Student: Which part of the target does the binder cover? The target is purine nucleoside phosphorylase from Alteromonadaceae, and the binder is a 74-residue minibinder.
Target sequence: MSSDIPLILPTWQAPANVVAYTTTRHGGCSDGNYASLNVGNHVGDCTEQVCRNRSLLPHHEKLHWLNQVHGHRVVQLPTTQTEADAAVSRSAGHFCAVMTADCVPVLLCNQDGSEVAAIHAGWKGLHLKVIEHTIAAMQSPANTLLAWIGPAISQACYEVSEQVARHFSQYPGAVIRSDNADKYLLDLPMVAHSQLASLGLQHITPSALCTYADERFFSHRQATHQQQQQTGRMVSVIGLRGV
Starting binder sequence: SSDAEIRREIERLVEKARRLIRRLRRRDPHLARRFARILRYFERQAGSDPRIVLELAEFLLQTLRPVVKFVFGR

The predicted pose of the binder on its target:
């Protein structure tokens, strides 16, 4: 892998032909709230700057960009369908990509390097079992998969209403009462980890990086707290190298 | 049983987390209070399997270390 932009690389024991990374906010050409490596073209940034930023990504010509709707739909690549929150690929010509700014990106590969997936998991997607739907769409048995949980908002930074939190009370430690009345601290990475483990995955590697607290990342919650109307998006990518 | 060993490891991780939270408090007292609240919740899981509490403490510490590092600018 060669890159002129800063990347977060999974520290997992994936096959050598698996390409996987998450971008940071640095190394692009966007300005203002989108400075500098925004790859989202639904957030109000200049289309030309997003296009240039996307062209900087390793293997950019192979990425299948999704129109993510916080649902549970999974697409099999190659496809012309874009409305989904997860993708599966068994082809070296088609890489999975998911965009985030606090939601949980999950990257999956099998042990022989023949199948990969990427999942966009916010609280709605986790509640709708997008992870389970993705595993069900893969041909690899769950106990042969490796998972990497990329940078996401941490529990300490993710205060939610009771209505949101009540969906996750079954996950030990994932919902804790906040210091603000009737609010809760929700651990999205922990919920994702728990769902992966319950599905039979034995090798789950968290990045443990907090998009809110770590200035290298775009954070929608941080932007809201700073009274910004919009912010940029990172992308998490996984694909198979060609011979 | 290995429960005693696990509980000693929980205590070790909790003490590490307390030290990091104290450092964090100097730069971001609000975030430090949130981590402290989470830590206290894990300590009070008396009815939980100690292996579950150990996993929660390890996860908390894994998150807390890079948060402190980046809040202080490396």
């Amino acid at each position: 892998m060669s890159s002129d932009i800063p990347l977060i690389l999974p520290t997992w024991q994936a096959p050598a032909n698996v390409v996987a990374y998450t971008t940071t906010r640095h190394g692009g050409c966007s300005d203002g709230n989108y400075a500098s490596l925004n790859v989202g073209n639904h957030v109000g940034d200049c289309t030309e700057q997003v296009c240039r930023n996307r062209s900087l990504l390793p293997h950019h010509e192979k990425l299948h960009w999704l129109n993510q709707v916080h649902g549970h739909r999974v697409v099999q690549l190659p496809t012309t369908q874009t409305e989904a929150d997860a993708a599966v690929s068994r082809s070296a010509g088609h890489f999975c990509a998911v965009m985030t700014a606090d939601c949980v990106p999950v990257l999956l590969c099998n042990q022989d390097g023949s199948e990969v997936a990427a999942i966009h998991a916010g609280w709605k997607g986790l509640h709708l079992k997008v992870i389970e739907h993705t595993i069900a769409a893969m041909q690899s048995p769950a106990n042969t998969l490796l998972a990497w949980i990329g940078p996401a908002i941490s529990q300490a930074c993710y205060e939610v209403s009771e209505q949101v939190a009540r969906h996750f009370s079954q996950y030990p430690g994932a919902v804790i009462r906040s210091d603000n009345a009737d609010k809760y601290l929700l651990d999205l990475p922990m919920v994702a980890h728990s769902q992966l483990a319950s599905l039979g995955l034995q090798h789950i590697t968290p990045s443990a990086l907090c998009t809110y607290a770590d200035e290298r990342f775009f954070s929608h919650r941080q932007a809201t707290h700073q009274q910004q109307q919009q912010t940029g998006r990172m992308v998490s990518v996984i694909g198979l190298r060609g011979v | 049983s290995s429960d005693a060993e696990i509980r000693r490891e929980i205590e070790r991780l909790v003490e590490k987390a307390r030290r990091l939270i104290r450092r964090l408090r100097r730069r971001d007292p609000h975030l430090a209070r949130r981590f402290a609240r989470i830590l206290r919740y894990f300590e009070r899981q008396a009815g939980s399997d100690p292996r579950i509490v150990l996993e929660l403490a390890e996860f908390l510490l894994q998150t807390l270390r890079p948060v402190v590092k980046f809040v202080f600018g490396r």

Tutor: It covers a patch built from several segments of the target. Ala156 lies on a helix, with Glu159, Ile176 and Leu185 on strands nearby. Loops add Pro172, Gly173, Ser178 and Asp179. Further along are Pro189, Met190 and His193 on a helix, then Pro206 on a strand and the loop residues Ser207 to Leu209, Ala213 and Asp214. The patch is mostly greasy, with acidic spots at Glu159, Asp179 and Asp214.

Two binder helices lie on it. Helix 2 brings Leu31, Arg34, Phe35, Arg37, Ile38, Tyr41 and Phe42; helix 3 brings Leu56, Phe59, Pro66, Val67 and Phe70. Every structure and every gain, loss or tie we discuss is a computer estimate, not a laboratory measurement.

Student: Start with Glu55, on binder helix 3. State whether Glu55His is favourable or unfavourable for binding.

Tutor: Favourable, by prediction: the mutant ranks better than the starting design. Glu55 has no steady contact with the target, while His55 lightly touches the target's His193. Swapping an idle acid for an aromatic ring that can reach the target may help, though the new contact is slim. Glu55His is kept, and this mutant becomes the current lead.

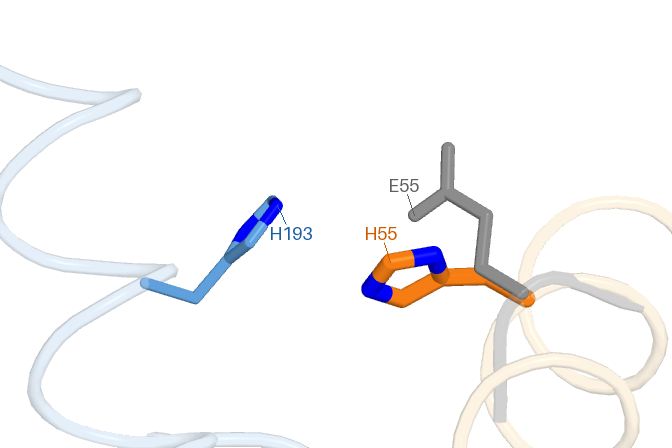
Glu55His beside the target's His193, with the old side chain gray, the new one orange and the target blue. The close-ups each come from a single predicted structure, whose polar contacts are dashed; the text goes by what most predictions agree on, which may be fewer bonds.

Student: Suppose Leu31Phe, Arg34Ala and Thr63Arg were introduced together. What would happen to binding?

Tutor: It would probably weaken greatly; the model no longer finds a binding arrangement it trusts. In the current lead, Leu31 packs against the target's Ala156. Arg34 forms salt bridges with the target's Glu159 and Asp179 and hydrogen-bonds to the backbone of Ala156, while Thr63 only grazes Ser154 and Ala208. Alanine cannot replace Arg34's charge, a likely part of the loss, but the three changes can't be separated here. None is kept.

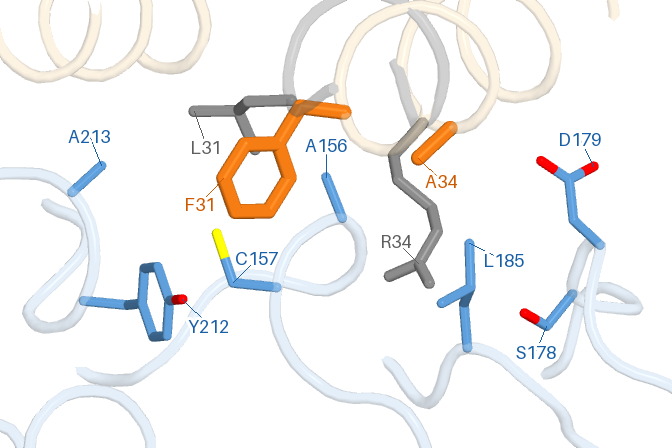
Arg34Ala and Leu31Phe, with target residues including Ala156, Asp179, Leu185 and Ala213.

Student: Which direction does the affinity for the target move with Arg37Ser, on helix 2?

Tutor: Downward, and far, in the prediction. Arg37 packs on the target's Ser178 and Asp179; Ser37 only brushes Ile176. Serine is short and uncharged, so it probably can't stand in for arginine beside an acidic residue. The current lead keeps Arg37.

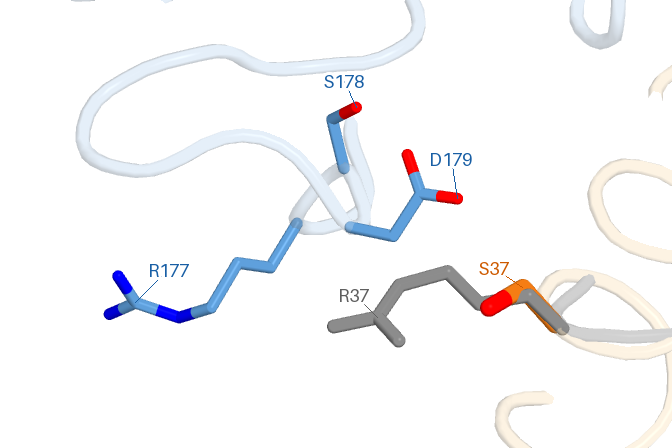
Arg37Ser near the target's Arg177, Ser178 and Asp179.

Student: State whether Gln62Ile, on helix 3, is favourable or unfavourable.

Tutor: Unfavourable, by a large predicted margin. Gln62 makes glancing contact with the target's Pro206 and Ala208, whereas Ile62 packs more firmly on Pro206. On contacts alone that looks like a gain, so they don't explain the loss. Gln62 stays.

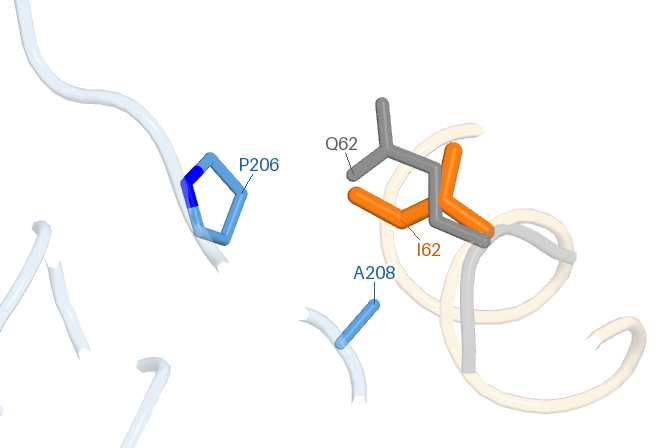
Gln62Ile near the target's Pro206 and Ala208.

Student: Suppose Leu31Ala were introduced alone. What would happen?

Tutor: Binding would likely weaken greatly, and the modelled complex loses any dependable arrangement. Leu31 packs on the target's Ala156. Alanine is much smaller, so the likely cost is greasy contact. With only one change made, the predicted loss belongs to position 31. The current lead is unchanged.

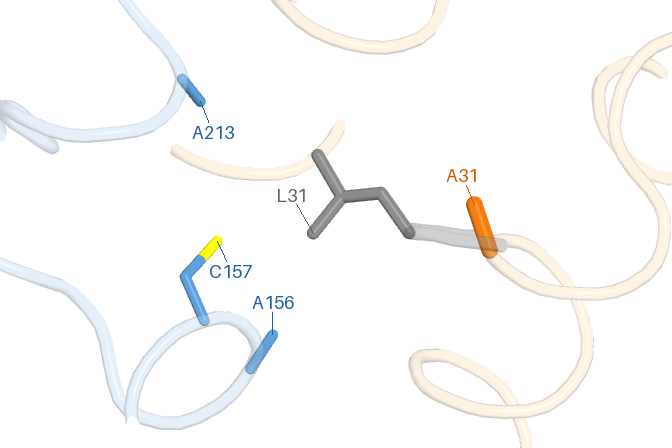
Leu31Ala near the target's Ala156, Cys157 and Ala213.

Student: Valine is closer to leucine in size. Which direction does affinity move with Leu31Val?

Tutor: Downward again, and again by a lot, in the prediction. No reliable placement emerges for Val31, so its contacts can't be compared with Leu31's packing on the target's Ala156. Valine is still greasy but shorter, which suggests that side-chain size matters here as well as greasiness. Leu31 remains.

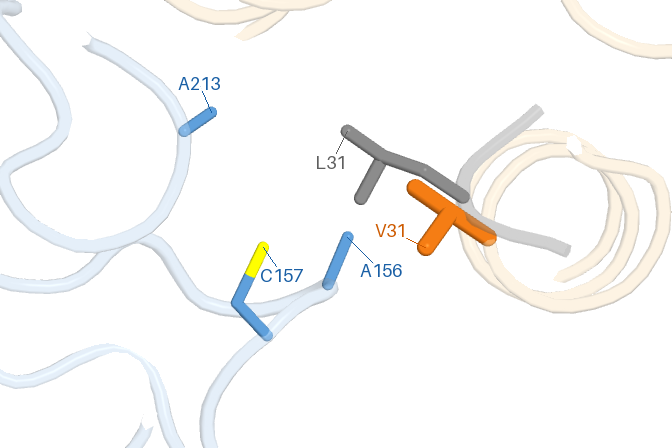
Leu31Val near the target's Ala156, Cys157 and Ala213.

Student: State whether Leu31Ala, Arg34Met and Pro66Val together are favourable or unfavourable.

Tutor: Unfavourable, and heavily so by prediction, with no trustworthy arrangement. The current lead has Leu31 on the target's Ala156, Arg34 paired with Glu159 and Asp179, and Pro66 packed on Leu209. Leu31Ala is predicted to be badly damaging by itself, so it could account for the result. Methionine also lacks arginine's charge, but this mutant can't show what that or Pro66Val costs. All three are dropped.

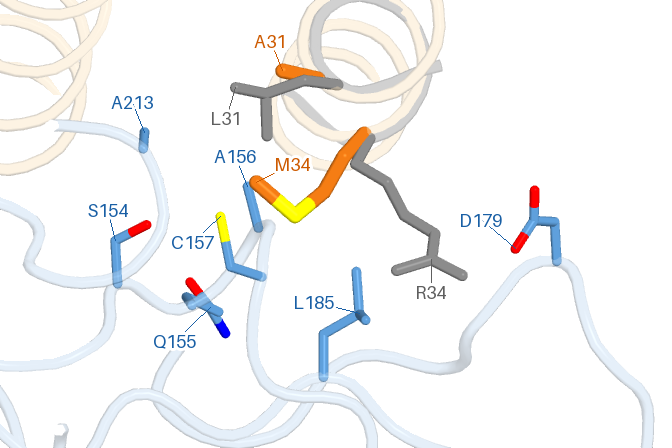
Arg34Met and Leu31Ala laid onto the earlier design's pose, near target residues including Ala156, Asp179 and Leu185.

Student: Suppose His55Phe, Phe59Leu and Thr63Val went into helix 3. What would happen?

Tutor: Binding would probably weaken greatly. Phe55 gains packing on the target's Met190 and His193, and Val63 gains packing on Ala208. But Leu59 keeps only Met190, where Phe59 also packs on Pro189, His193 and Pro206. Elsewhere, Arg34 loses its hydrogen bond to the backbone of Ala156. Leucine's smaller, non-aromatic side chain may cover less of this surface, though the changes aren't separated. The current lead stands.

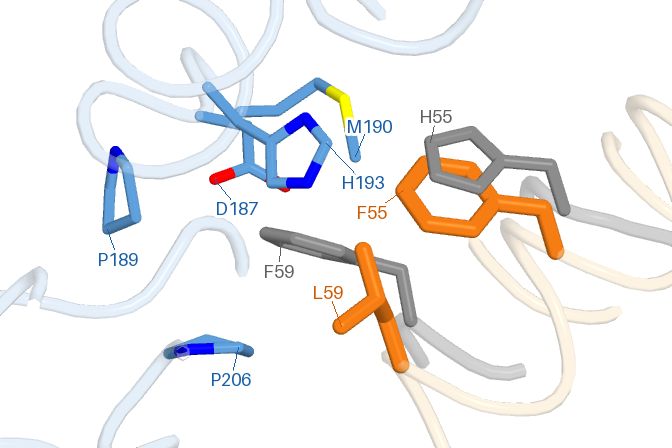
Phe59Leu and His55Phe near the target's Asp187, Pro189, Met190, His193 and Pro206.

Student: Which direction does affinity move with Pro66Asn, further along helix 3?

Tutor: Upward, in the prediction. Pro66 packs on the target's Leu209. Asn66 keeps that contact and adds hydrogen bonds to the backbone of Ser207 and Ala208. A polar side chain that can satisfy exposed backbone is a plausible reason for the gain. His55 also now packs on Met190. Pro66Asn is kept alongside Glu55His, making a new current lead.

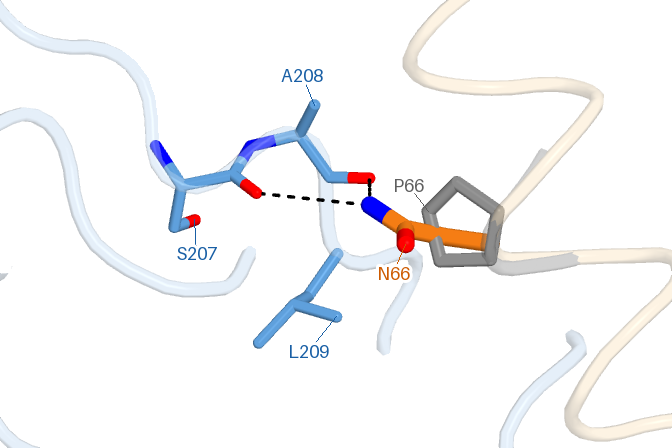
Pro66Asn near the target's Ser207, Ala208 and Leu209.

Student: State whether Ile38Thr, Phe42Met and Ile52Met are favourable or unfavourable as a set.

Tutor: Unfavourable, by a large predicted margin. Ile38 packs on the target's Gln155, Ala156 and Ile176; Thr38 keeps only Ile176. Phe42's light touches on Gly173 and Ile176 vanish with Met42, while Met52 adds Gly173 to Ile52's contact with Pro172. Arg34 also loses both salt bridges. Threonine is smaller and more polar than isoleucine, which may hurt on this greasy patch, but blame can't be assigned to one change. None is kept.

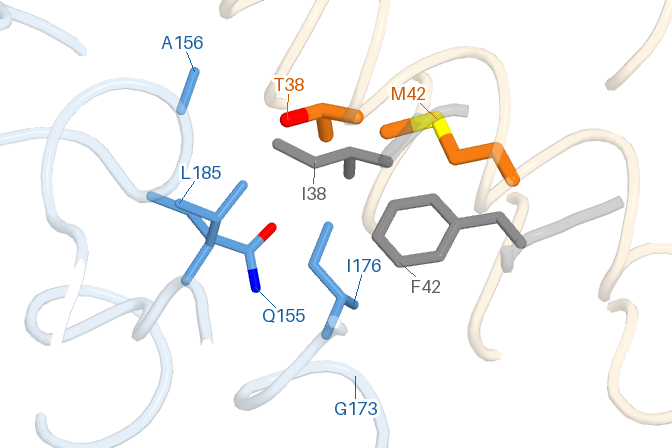
Ile38Thr and Phe42Met near the target's Gln155, Ala156, Gly173, Ile176 and Leu185.

Student: Suppose Phe35Leu, Arg37Lys and Arg74Asn were introduced. What would happen to binding?

Tutor: It would likely weaken greatly. Leu35 still packs on the target's Ala156, as Phe35 does. Lys37 forms a salt bridge with Asp179 but loses Arg37's packing on Ser178. Position 74, in a loop, has no steady contact either way. Arg34 also loses its salt bridge with Asp179, so lysine's positive charge at 37 may not make up for the wider losses. The contacts don't identify a single culprit, and the current lead is unchanged.

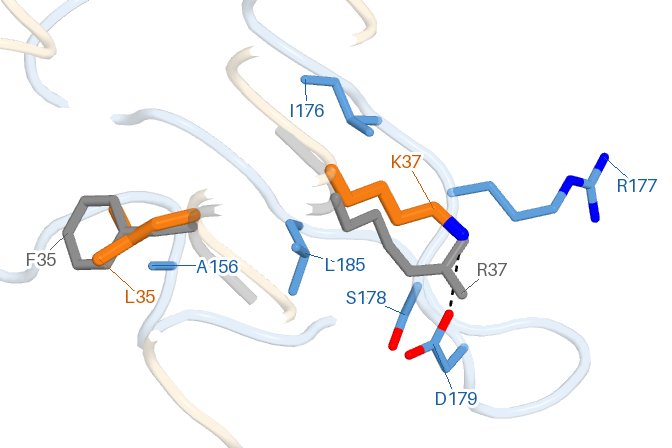
Arg37Lys and Phe35Leu, with target residues including Ala156, Ser178 and Asp179.

Student: Which direction does affinity move with Arg34Tyr, His55Lys and Phe70Tyr?

Tutor: Downward, and far, by prediction; the binder also shifts on the target. Tyr34 keeps Arg34's packing on Ala156 and Leu185 but has no salt bridge to Glu159 or Asp179. Lys55 only grazes His193, losing Met190, and Tyr70 keeps Asp214 but loses Arg216. Losing positive charge beside two acids is a likely contributor, though three changes are mixed. All are discarded.

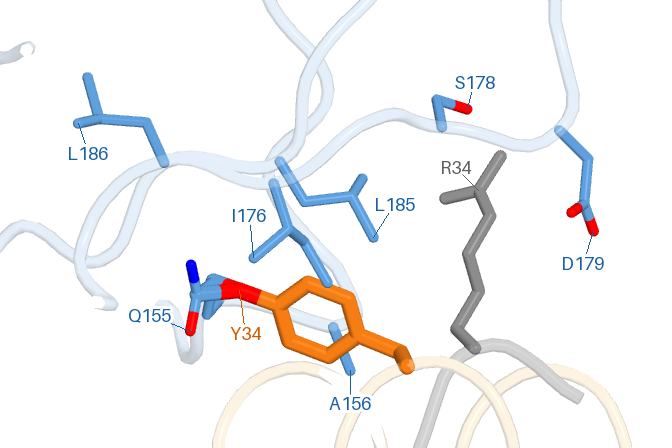
Arg34Tyr, with target residues including Ala156, Asp179 and Leu185.

Student: State whether His30Lys, Phe42Ile and Phe70Ala are favourable or unfavourable together.

Tutor: Favourable, in the prediction. Position 30 has no steady target contact before or after. Ile42 gives up Phe42's faint touches, and Ala70 keeps Asp214 while dropping Arg216. Elsewhere, Arg37 gains a hydrogen bond to the backbone of Ser178, while Arg34 loses its own to the backbone of Ala156. The local contacts mostly shrink, so they don't explain the gain or show which change earns it. All three are kept, giving a new current lead.

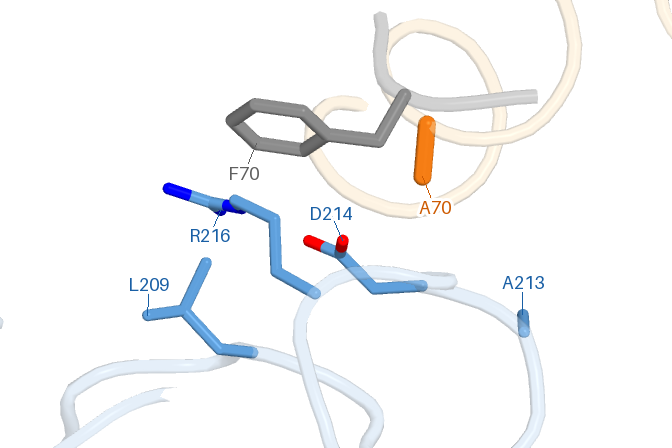
Phe70Ala near the target's Leu209, Ala213, Asp214 and Arg216.

Student: Suppose Tyr41His, His55Glu and Gln62Ala were introduced. What would happen?

Tutor: Probably little change at all. His41 keeps packing on the target's Ile176 but loses Tyr41's packing on Gly173 and hydrogen bond to its backbone. Glu55 touches only His193, and Ala62 only Ala208, both lightly. These contacts may matter little, or the changes may offset one another. A tie isn't an improvement, so the current lead stays.

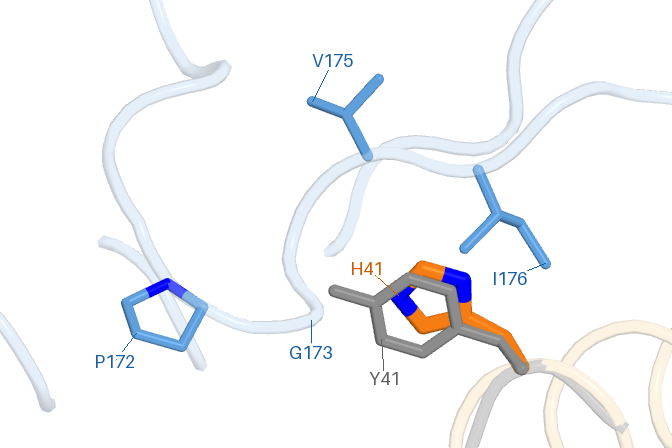
Tyr41His near the target's Pro172, Gly173, Val175 and Ile176.

Student: Which direction does affinity move with Leu56Gln, Gln62Ala and Thr63Val?

Tutor: Nowhere, by prediction; it stays put. Gln56 only skims Gly173 and Met190, where Leu56 packs, and also brushes Pro172. Ala62 loses the light touch on Pro206, while Val63 packs on Ala208. Greasy contact gained at 63 may balance contact lost at 56, but the mutant can't prove it. None is carried forward.

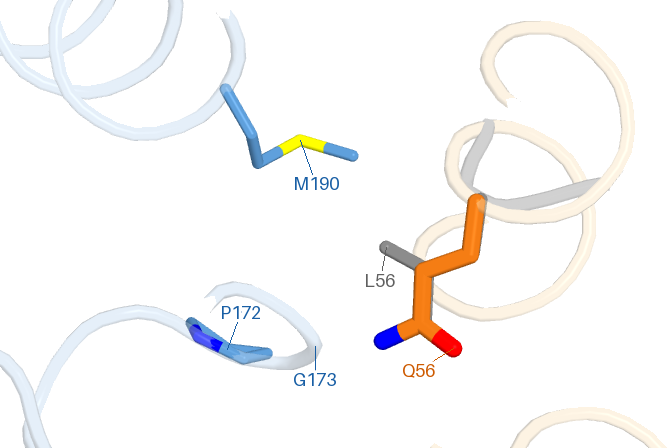
Leu56Gln near the target's Pro172, Gly173 and Met190.

Student: State whether Arg34Glu, Phe59Met and Gln62Tyr are favourable or unfavourable.

Tutor: Unfavourable, by a large predicted margin, and the binder shifts. Arg34 pairs with the target's Glu159 and Asp179; Glu34 keeps only packing on Ala156. Met59 keeps Pro206 but loses Pro189, Met190 and His193, and Tyr62 merely touches Ala208. Putting a negative charge near two acids should cause repulsion, a likely factor among three untested separately. The current lead keeps its residues.

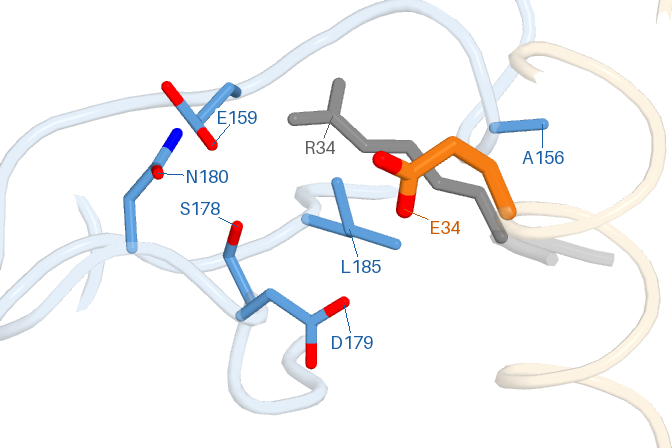
Arg34Glu, with target residues including Ala156, Glu159, Asp179 and Leu185.

Student: Suppose Arg34Lys were introduced alone. What would happen?

Tutor: Probably little change. Lys34 keeps the salt bridges with Glu159 and Asp179, the hydrogen bond to Ser178 and the packing on Ala156 and Leu185. Only the packing on Glu159 goes. Retaining the positive charge likely explains the tolerance. Arg34 stays, since lysine offers no predicted gain.

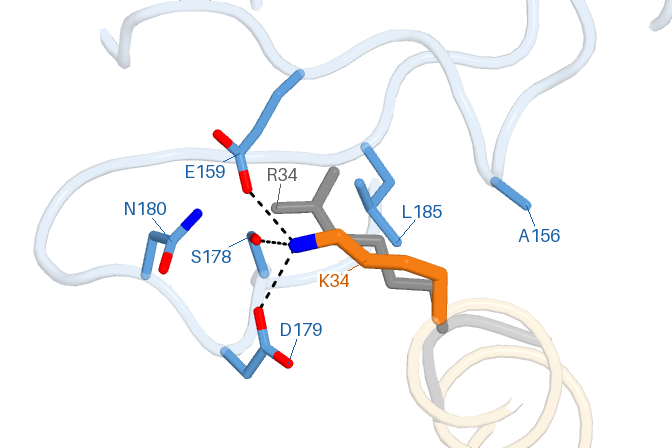
Arg34Lys, with target residues including Ala156, Glu159, Ser178 and Asp179.

Student: Which direction does affinity move with Leu56Gln by itself?

Tutor: Nowhere, in the prediction. Gln56 trades Leu56's packing on Gly173 and Met190 for a hydrogen bond to the backbone of Pro172. A polar contact may be compensating for a lost greasy one. The current lead keeps Leu56.

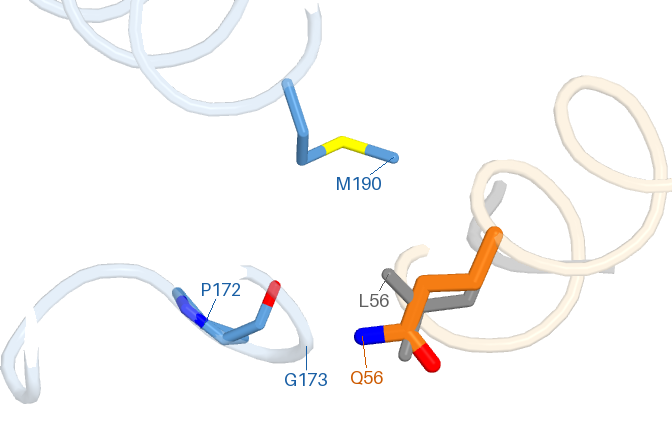
Leu56Gln near the target's Pro172, Gly173 and Met190.

Student: So which design finishes best?

Tutor: The one carrying Glu55His, Pro66Asn, His30Lys, Phe42Ile and Phe70Ala. It is predicted to be far better than the starting design, with a confidently modelled interface.
Final binder sequence: SSDAEIRREIERLVEKARRLIRRLRRRDPKLARRFARILRYIERQAGSDPRIVLHLAEFLLQTLRNVVKAVFGR

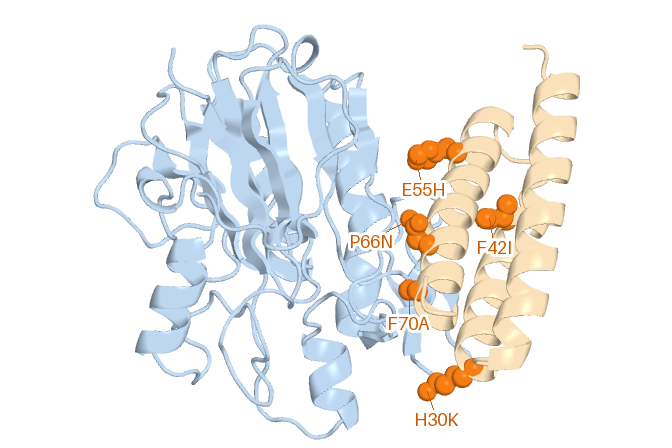
The whole final complex, target pale blue and binder pale orange, with side chains changed from the start as orange spheres.

Student: What does this target want from a binder, then?

Tutor: On helix 2, the predictions favor leucine at 31, against the target's Ala156; alanine and valine each fail there alone. Position 34 wants a positive charge facing Glu159 and Asp179: lysine matches arginine, while neutral or acidic replacements appear only in failing combinations. Keep arginine at 37, since serine fails alone and lysine fails in company. Isoleucine at 38 looks worth keeping, though its replacement was never isolated.

On helix 3, asparagine at 66 suits the exposed backbone of Ser207 and Ala208. Phenylalanine at 59 gives broad greasy contact, and its smaller or more flexible replacements occur only in failing mixtures. Histidine at 55 helps the starting design, yet glutamate's return is neutral in a later mixture, so its value may depend on context. Position 56 accepts leucine or glutamine. Avoid isoleucine at 62, despite its extra contact; alanine there is tolerated in two mixtures. Alanine at 70 belongs to a winning set, but its own share is unknown.

Above all, avoid trimming Leu31 or removing the positive charge facing the acidic spots, and don't assume that more contact means a better prediction.